A phenylalanine on one of the target's strands sits at the heart of this site, surrounded by side chains from both the heavy and light chains of the binder, an antibody Fv. The target is a DRBM domain-containing protein from Suillineae, and the sequence used may be a single domain of it.

Target sequence: MPPSEHYRMGLNNLLQRRYGAGAANHLRWESFRTGTDHFPTWTFIAYVDGFEYGRGCGRDQGTAKEVAAEGTLSQLRRQWGHLF

Starting design: VH: DVQLQESGPSLVKPSQTLSLTCSVTGDSITIHSWSWIRKFPGNRLEYMGYVMPSGKTTYNPSLKSRISITRDTSKNQYYLDLNSVTTEDTATYYCANRDLRYWGQGTLVTVSA VL: DIVLTQSPATLSVTPGNSVSLSCRASQSIDTLLHWYQQKSHESPRLLIKAASTLMSGIPSRFSGSGSGTDFTLSINSVETEDFGMYFCQQAYSYHYTFGGGTKLEIK

Here is the predicted structure of the unmutated complex.
């Protein structure tokens, strides 16, 4: 069974490679819910160095956060590909 | 492309409420966080606060008792209300996204009797 | 509040020369510092994010460095369009603060 945090783990690993011990300071999350209690939609937004790099939606927080992490990781790999 | 435009009165009397509108085009205000910033005479910039997609707000503690940021999603607009103004509130007011990448052109508001 | 102190307040330079602008934070902010340019009658423009990352579309004569408390914006071979105000801004806390600015003017 794959980890439910596959892209978050990849994102954290990439940030650790880029920033070392201070990596956690470079990533921030915002989240919010829309819809009804019975039909919620969660949205997560990842900020890297103060700027939005990805967002994701899902019926639960974990799914939404993984989608956001996937988009963020993809964008950072494009931007930082020459550094590694 | 996202564009922001401030509007509102250029002159407000002391003790009144300063009310400004930011009109956003090129994106829906319901999916992003939006902020207000002001620049005082003498070039000092102050981050005033922002509103999240949920409608939840975060305000500069120095303004917390006087500031309100609200939205009208049907008009794709968000608003600044600053209560009980004094001449110290004279500044150029900017709307911007939360990340401060996209800014409006700014509007000068003078607080004077 | 995290106080950002910019120096000098005014910097006079002949076009073609290089300059460095200083921003000092009252506490460590890692590399979470951004630089903006504001020309007369314009809104601020983001030049450099996270101390050293040049934004797309900004000329390569701009560069940034520093971490912790001491940060520098450098302009190699200043051009006439570079004159104006420069501000640093910290994104370390949710309560963003700005430096007092440096005016870059023609000598």
């Amino acid at each position: 069974m794959p980890p439910s945090e596959h892209y978050r783990m990849g994102l954290n690993n990439l940030l650790q490679r880029r920033y070392g011990a201070g990596a956690a300071n470079h990533l921030r999350w915002e989240s919010f819910r829309t819809g009804t209690d019975h039909f919620p939609t969660w949205t997560f937004i990842a900020y890297v160095d103060g700027f939005e790099y990805g967002r994701g939606c899902g019926r639960d927080q974990g799914t939404a956060k993984e989608v956001a992490a996937e988009g963020t990781l993809s964008q950072l790999r494009r931007q930082w590909g020459h550094l590694f | 492309d996202v564009q922001l435009q401030e509007s509102g009165p250029s002159l407000v009397k002391p003790s009144q409420t300063l009310s400004l509108t930011c009109s956003v085009t090129g994106d829906s205000i319901t999916i992003h966080s939006w902020s207000w910033i002001r620049k005082f005479p003498g070039n000092r910039l102050e981050y005033m606060g922002y509103v999240m997609p949920s409608g939840k707000t975060t305000y500069n503690p120095s303004l917390k008792s006087r500031i309100s940021i609200t939205r009208d999603t049907s008009k794709n607009q968000y608003y600044l209300d600053l209560n009980s103004v004094t001449t110290e509130d004279t500044a150029t007011y900017y709307c911007a996204n939360r990340d401060l990448r996209y800014w409006g052109q700014g509007t000068l508001v003078t607080v004077s009797a | 509040d995290i106080v950002l102190t910019q120096s000098p307040a005014t910097l006079s330079v002949t076009p073609g020369n290089s300059v460095s602008l200083s921003c000092r934070a009252s506490q460590s902010i890692d590399t979470l510092l951004h630089w903006y340019q504001q020309k007369s009658h314009e809104s601020p423009r983001l030049l450099i994010k996270a101390a050293s990352t040049l934004m797309s579309g900004i000329p390569s004569r701009f560069s940034g460095s520093g971490s912790g408390t001491d940060f520098t914006l450098s302009i190699n071979s200043v051009e006439t369009e570079d004159f104006g105000m420069y501000f640093c801004q910290q994104a370390y806390s949710y309560h963003y603060t700005f430096g007092g600015g440096t005016k870059l003017e023609i000598k």

Residues are numbered sequentially along each chain, not by an antibody scheme. The phenylalanine is target F51, and against it lie heavy D99 and light H34, L46 and K49. On one flank, the heavy loops meet the target's strand residues E30, F32, Y47 and R55. On the other, the light loops meet target N25 in a helix, R28 in a strand and D49 in a loop.

However plausible they seem, all structures and binding effects here are computed, not measured. Each trial is made from, and compared with, the best design so far, called the baseline.

## Trial 1: heavy 53

Changing P to G at heavy position 53, in CDR-H2, is predicted to weaken binding. The proline ring rests against target F32, whereas the glycine variant cannot be placed reliably on the target. Glycine offers no side chain to the aromatic ring and makes a loop more flexible, and either could account for the loss. Proline stays.

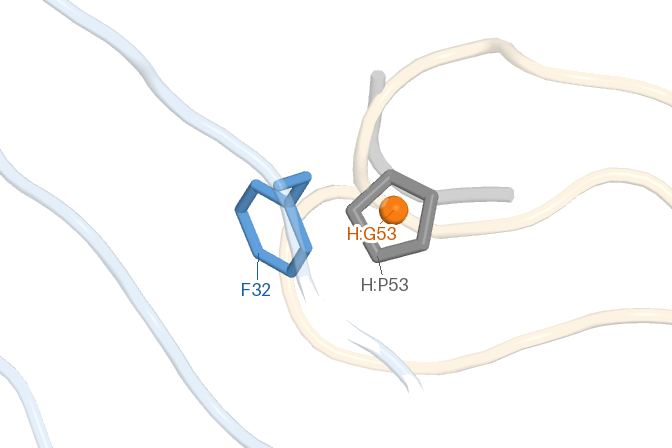
P to G at heavy position 53 beside target F32, with the variant laid onto the earlier pose; close-ups show the old side chain in gray, the new in orange and target residues in blue. The close-ups each come from a single predicted structure, whose polar contacts are dashed; some don't hold up in repeat predictions, and the text doesn't count them.

## Trial 2: light 91

With A to S at light position 91, in CDR-L3, computed binding goes up. Alanine only grazes target R28, while serine forms a hydrogen bond to the backbone of target D49. A hydroxyl adds little bulk, and here it probably secures a target loop that light H34 already holds in the starting design. The serine joins the baseline.

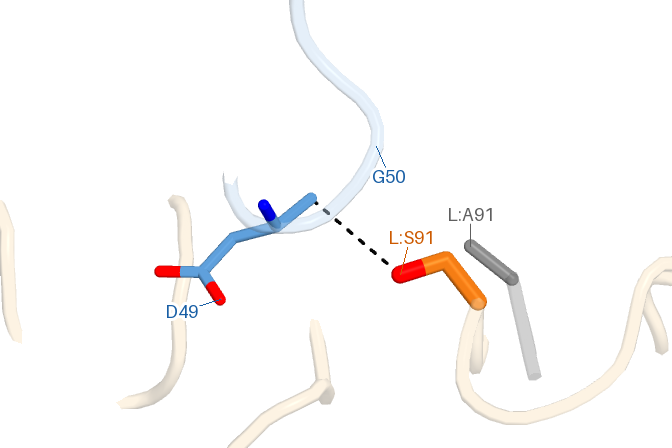
A to S at light position 91, with target D49 and G50.

## Trial 3: heavy 52 and light 50

Together, M to Y at heavy position 52 and A to H at light position 50 come out far behind in the prediction. In the baseline, the CDR-H2 methionine lies against target E30 and the CDR-L2 alanine against target D49. No trustworthy arrangement emerges for the variant. The new rings may crowd the interface, but neither change can be blamed individually, and both are dropped.

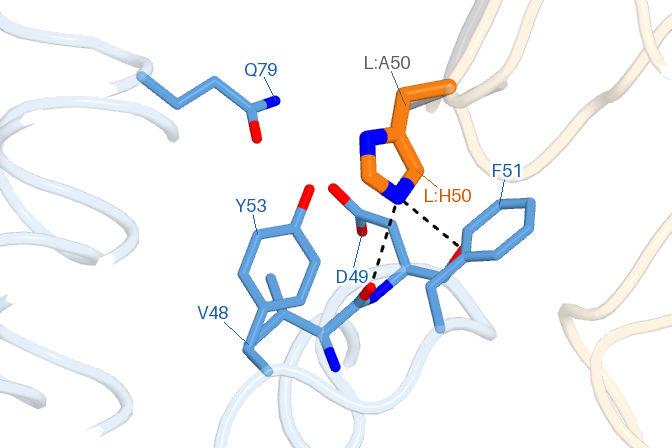
A to H at light position 50, with target V48, D49, F51, Y53 and Q79.

## Trial 4: light 30 and 53

The pair D to S at light position 30 and T to I at light position 53 underperforms in silico. In CDR-L1, the aspartate now only brushes target G22, N25 and H26, and serine replaces this with a hydrogen bond to H26. In CDR-L2, threonine has no lasting contact, and isoleucine just reaches target Q79 and W80. These apparent gains do not explain the result. The baseline stands.

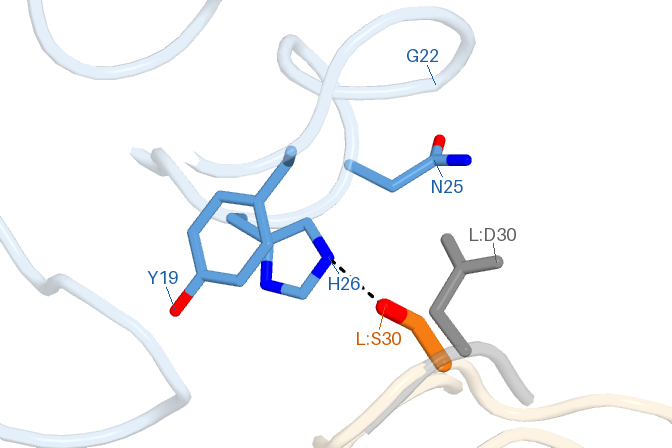
D to S at light position 30, with target Y19, G22, N25 and H26.

## Trial 5: light 92

The variant with Y to W at light position 92, in CDR-L3, is expected to be a weaker binder. Either aromatic residue leans on target N25 and hydrogen bonds through its own backbone to target R28. Light D30 also gains a contact with target H26, so nothing in the contacts accounts for the decline. The baseline keeps its tyrosine.

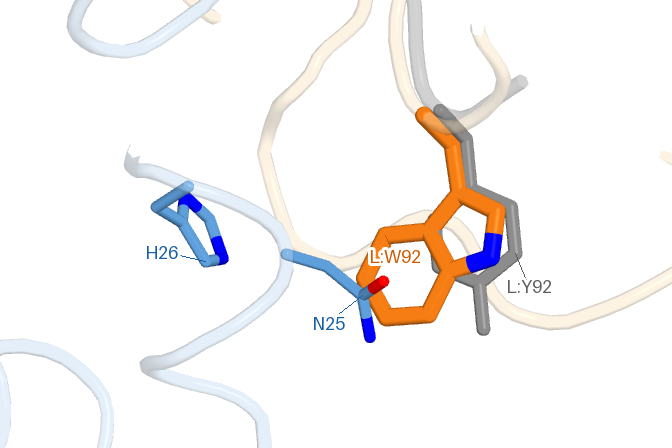
Y to W at light position 92, with target N25 and H26.

## Trial 6: heavy 52, light 32 and light 53

Combining M to E at heavy position 52, L to M at light position 32 and T to I at light position 53 is predicted to strengthen binding. The glutamate lies against target E30 as methionine did, although this brings two negative charges close. Light M32, in CDR-L1, keeps leucine's contacts with target H26 and D49. Light I53 settles against Q79 on a target helix, where threonine had no stable partner.

Elsewhere, heavy I31 meets target F32, light D30 meets target H26, and light A50 loses touch with target D49. Heavy R98 comes near target R28, another pairing of like charges. The added packing may outweigh the repulsions, but the credit cannot be divided among the changes. All three are carried forward.

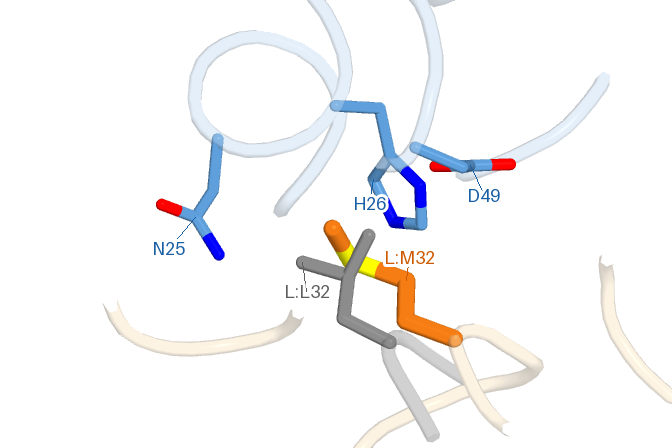
L to M at light position 32, with target N25, H26 and D49.

## Trial 7: heavy 101

Computed binding goes down with R to N at heavy position 101, in CDR-H3. Arginine lies against target F51, while asparagine makes no consistent contact and the antibody adopts a different pose. Arginine's long chain and flat, charged tip both suit an aromatic ring, and asparagine is probably too short to substitute. The change is dropped.

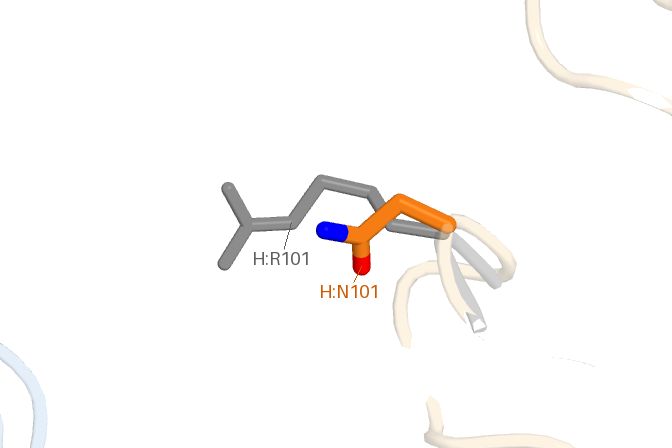
R to N at heavy position 101, with the old binder laid onto the new pose and no target residue near enough to draw.

## Trial 8: heavy 53

P to R at heavy position 53 underperforms by a wide margin in silico. Arginine still touches target F32 and adds a backbone hydrogen bond to target E30. In CDR-H1, however, heavy I31 leaves target F32 and heavy H32 loses its hydrogen bond to target R55. Heavy R98 also parts from target R28. The long side chain seems to gain a local contact at the expense of the neighbouring loop, and proline remains.

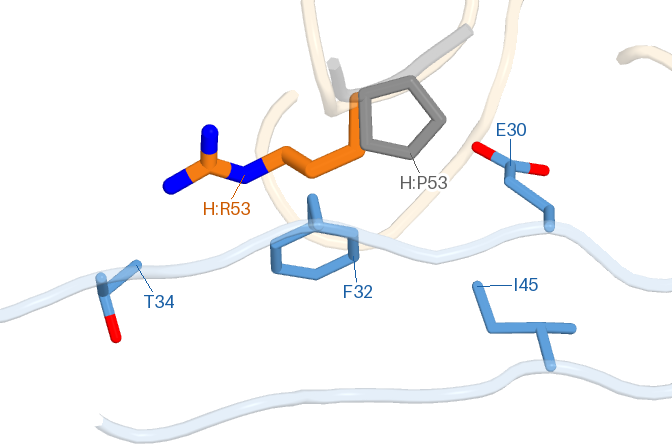
P to R at heavy position 53, with target E30, F32, T34 and I45.

## Trial 9: light 49

Changing K to N at light position 49, in the framework, is predicted to weaken binding greatly. Both residues hydrogen bond to target Y53, but only lysine also lies against target F51. The backbone hydrogen bond from light Y92 to target N25 disappears too. This suggests that lysine's hydrocarbon stem matters, and that preserving the polar contact is not enough. Lysine is kept.

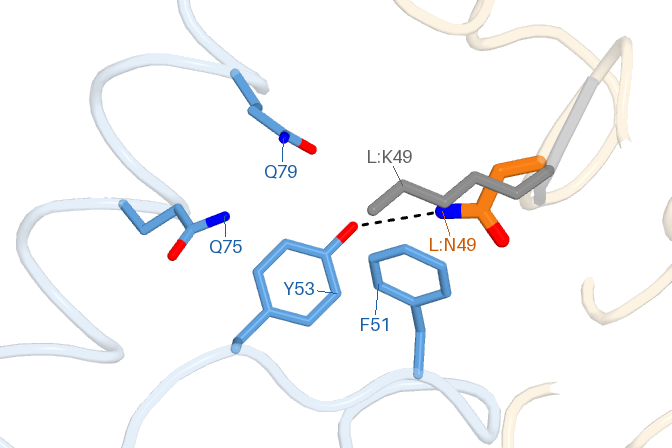
K to N at light position 49, with target F51, Y53, Q75 and Q79.

## Trial 10: heavy 32

H to Y at heavy position 32, in CDR-H1, is expected to give a much weaker binder. Histidine hydrogen bonds to target R55, whereas tyrosine rests on target Q79 instead. Light Y92 loses its backbone bond to target N25, and heavy R98 moves away from target R28. The larger ring probably cannot reproduce histidine's bonding geometry. The baseline is unchanged.

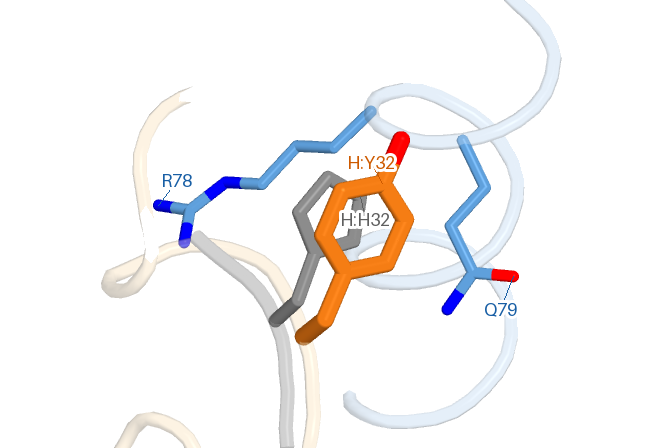
H to Y at heavy position 32, with target R78 and Q79 and the old binder laid onto the new pose.

## Trial 11: heavy 53

With P to W at heavy position 53, computed binding goes down sharply. The pose shifts, and tryptophan lies against target E52, Y53 and Q75 rather than F32. Light S91 gains a contact with target F51, but heavy I31, H32 and S33 lose theirs with target F32, R55 and E30, respectively. Taken with glycine and arginine, this suggests that the position favors proline's compact, rigid ring, which stays.

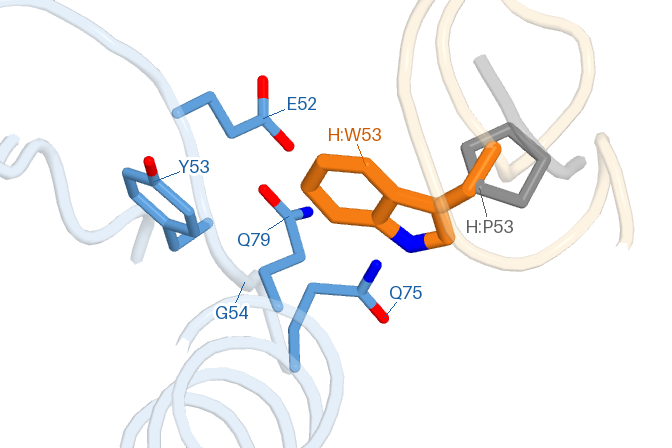
P to W at heavy position 53, with target E52, Y53, G54, Q75 and Q79 and the old binder laid onto the new pose.

## Trial 12: light 30 and 92

Made together, D to S at light position 30 and Y to W at light position 92 come out ahead in the prediction. In this baseline the aspartate both touches and hydrogen bonds to target H26, and serine keeps just the hydrogen bond. Tryptophan retains the backbone bond to target R28 and trades the one to target N25 for packing against that residue.

Each change appeared in a losing variant, in trials 4 and 5. They may help each other around the target helix, or they may depend on the changes from trial 6; the contacts do not settle which. Both enter the baseline.

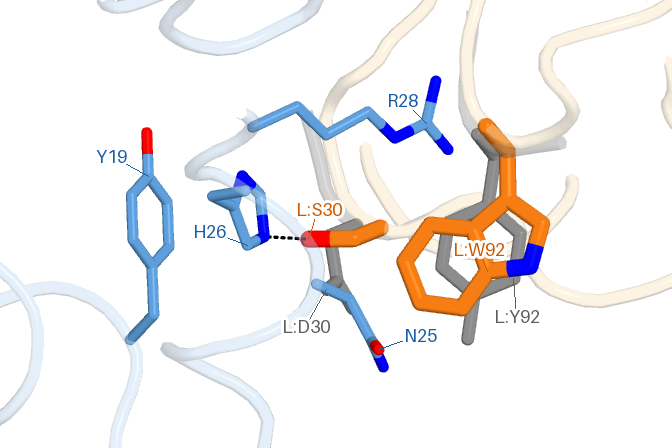
Y to W at light position 92 and D to S at light position 30, with target Y19, N25, H26 and R28.

## Trial 13: light 30

S to G at light position 30 falls far behind in the prediction. Serine's hydrogen bond to target H26 is lost, and glycine finds no regular partner. The missing bond and a looser CDR-L1 are both plausible causes. Serine is retained.

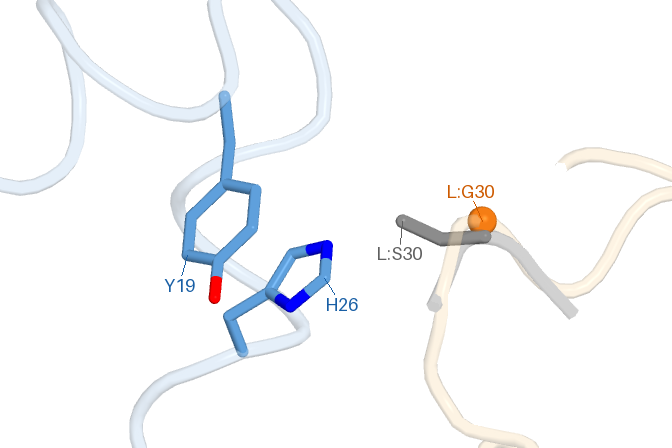
S to G at light position 30, with target Y19 and H26.

## Trial 14: light 92

W to N at light position 92 is predicted to weaken binding severely. Asparagine keeps neither the packing against target N25 nor the backbone bond to target R28, and heavy R98 also draws away from R28. Since tyrosine and tryptophan both support that bond, an aromatic side chain may be what holds the backbone in position. Tryptophan stays.

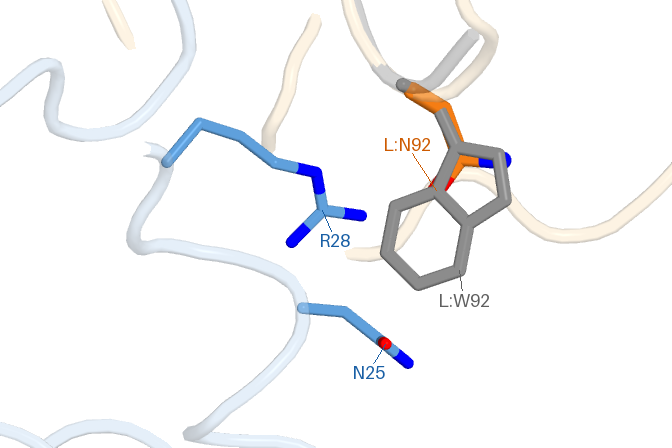
W to N at light position 92, with target N25 and R28.

## Trial 15: heavy 52

After E to S at heavy position 52, computed binding drops steeply. Glutamate lies against target E30 despite their shared charge, while serine only skims target E52. Removing a repulsion might look helpful, but methionine and glutamate both reach target E30 and serine does not, so reach may matter more than charge. Glutamate is kept.

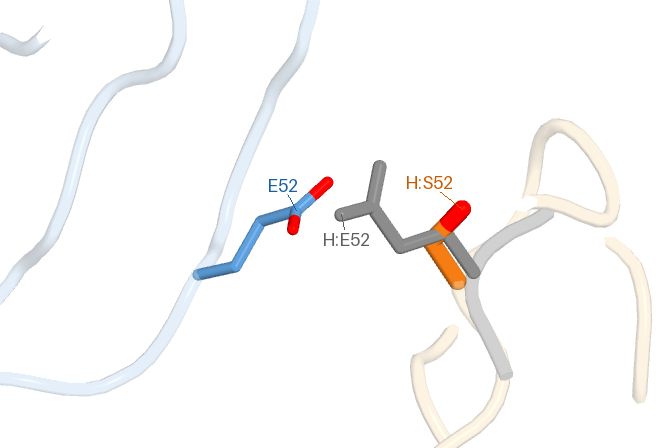
E to S at heavy position 52, with target E52 and the old binder laid onto the new pose.

## The resulting design

The best design is the one from trial 12, which is expected to be a far stronger binder than the start and has a confidently predicted interface. Its heavy chain carries M to E at position 52. Its light chain carries D to S at 30, L to M at 32, T to I at 53, A to S at 91 and Y to W at 92.

Final design: VH: DVQLQESGPSLVKPSQTLSLTCSVTGDSITIHSWSWIRKFPGNRLEYMGYVEPSGKTTYNPSLKSRISITRDTSKNQYYLDLNSVTTEDTATYYCANRDLRYWGQGTLVTVSA VL: DIVLTQSPATLSVTPGNSVSLSCRASQSISTMLHWYQQKSHESPRLLIKAASILMSGIPSRFSGSGSGTDFTLSINSVETEDFGMYFCQQSWSYHYTFGGGTKLEIK

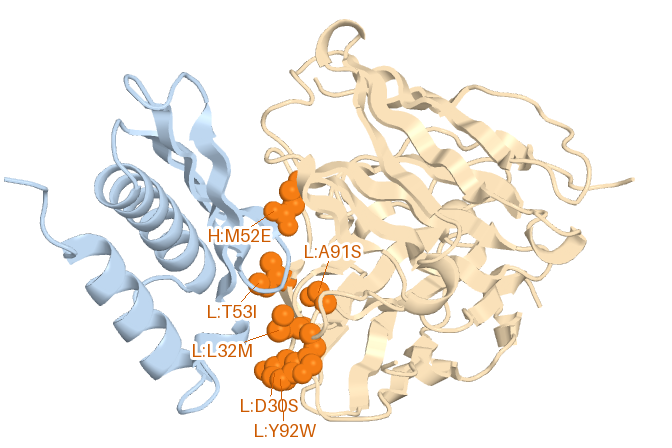
The whole final complex, with the target in pale blue, the binder in pale orange and side chains that differ from the start as orange spheres.

## What the target wants

The predictions favor enclosing target F51 with heavy D99 and R101 and light H34, L46 and K49. Long side chains suit heavy 101 and light 49, where asparagine loses contact with the ring.

Along the target's strands, they favor proline at heavy 53 against F32, histidine at heavy 32 bonded to R55, and a long, unbranched side chain at heavy 52 against E30. Target E30 also forms a salt bridge with heavy R98 and a hydrogen bond with heavy S33, though neither position is varied.

In the light chain, they favor small hydroxyl side chains at 91 and 30, bonded to the backbone of target D49 and to target H26, and an aromatic residue at 92 against target N25. Light S30 and W92 improve on the original residues only as a pair in the later baseline, and light M32 and I53 and heavy E52 earn their place as a group.

The predictions argue against bulky replacements at heavy 32 and 53, glycine at heavy 53 or light 30, and shortening a well-packed side chain merely to remove a like charge.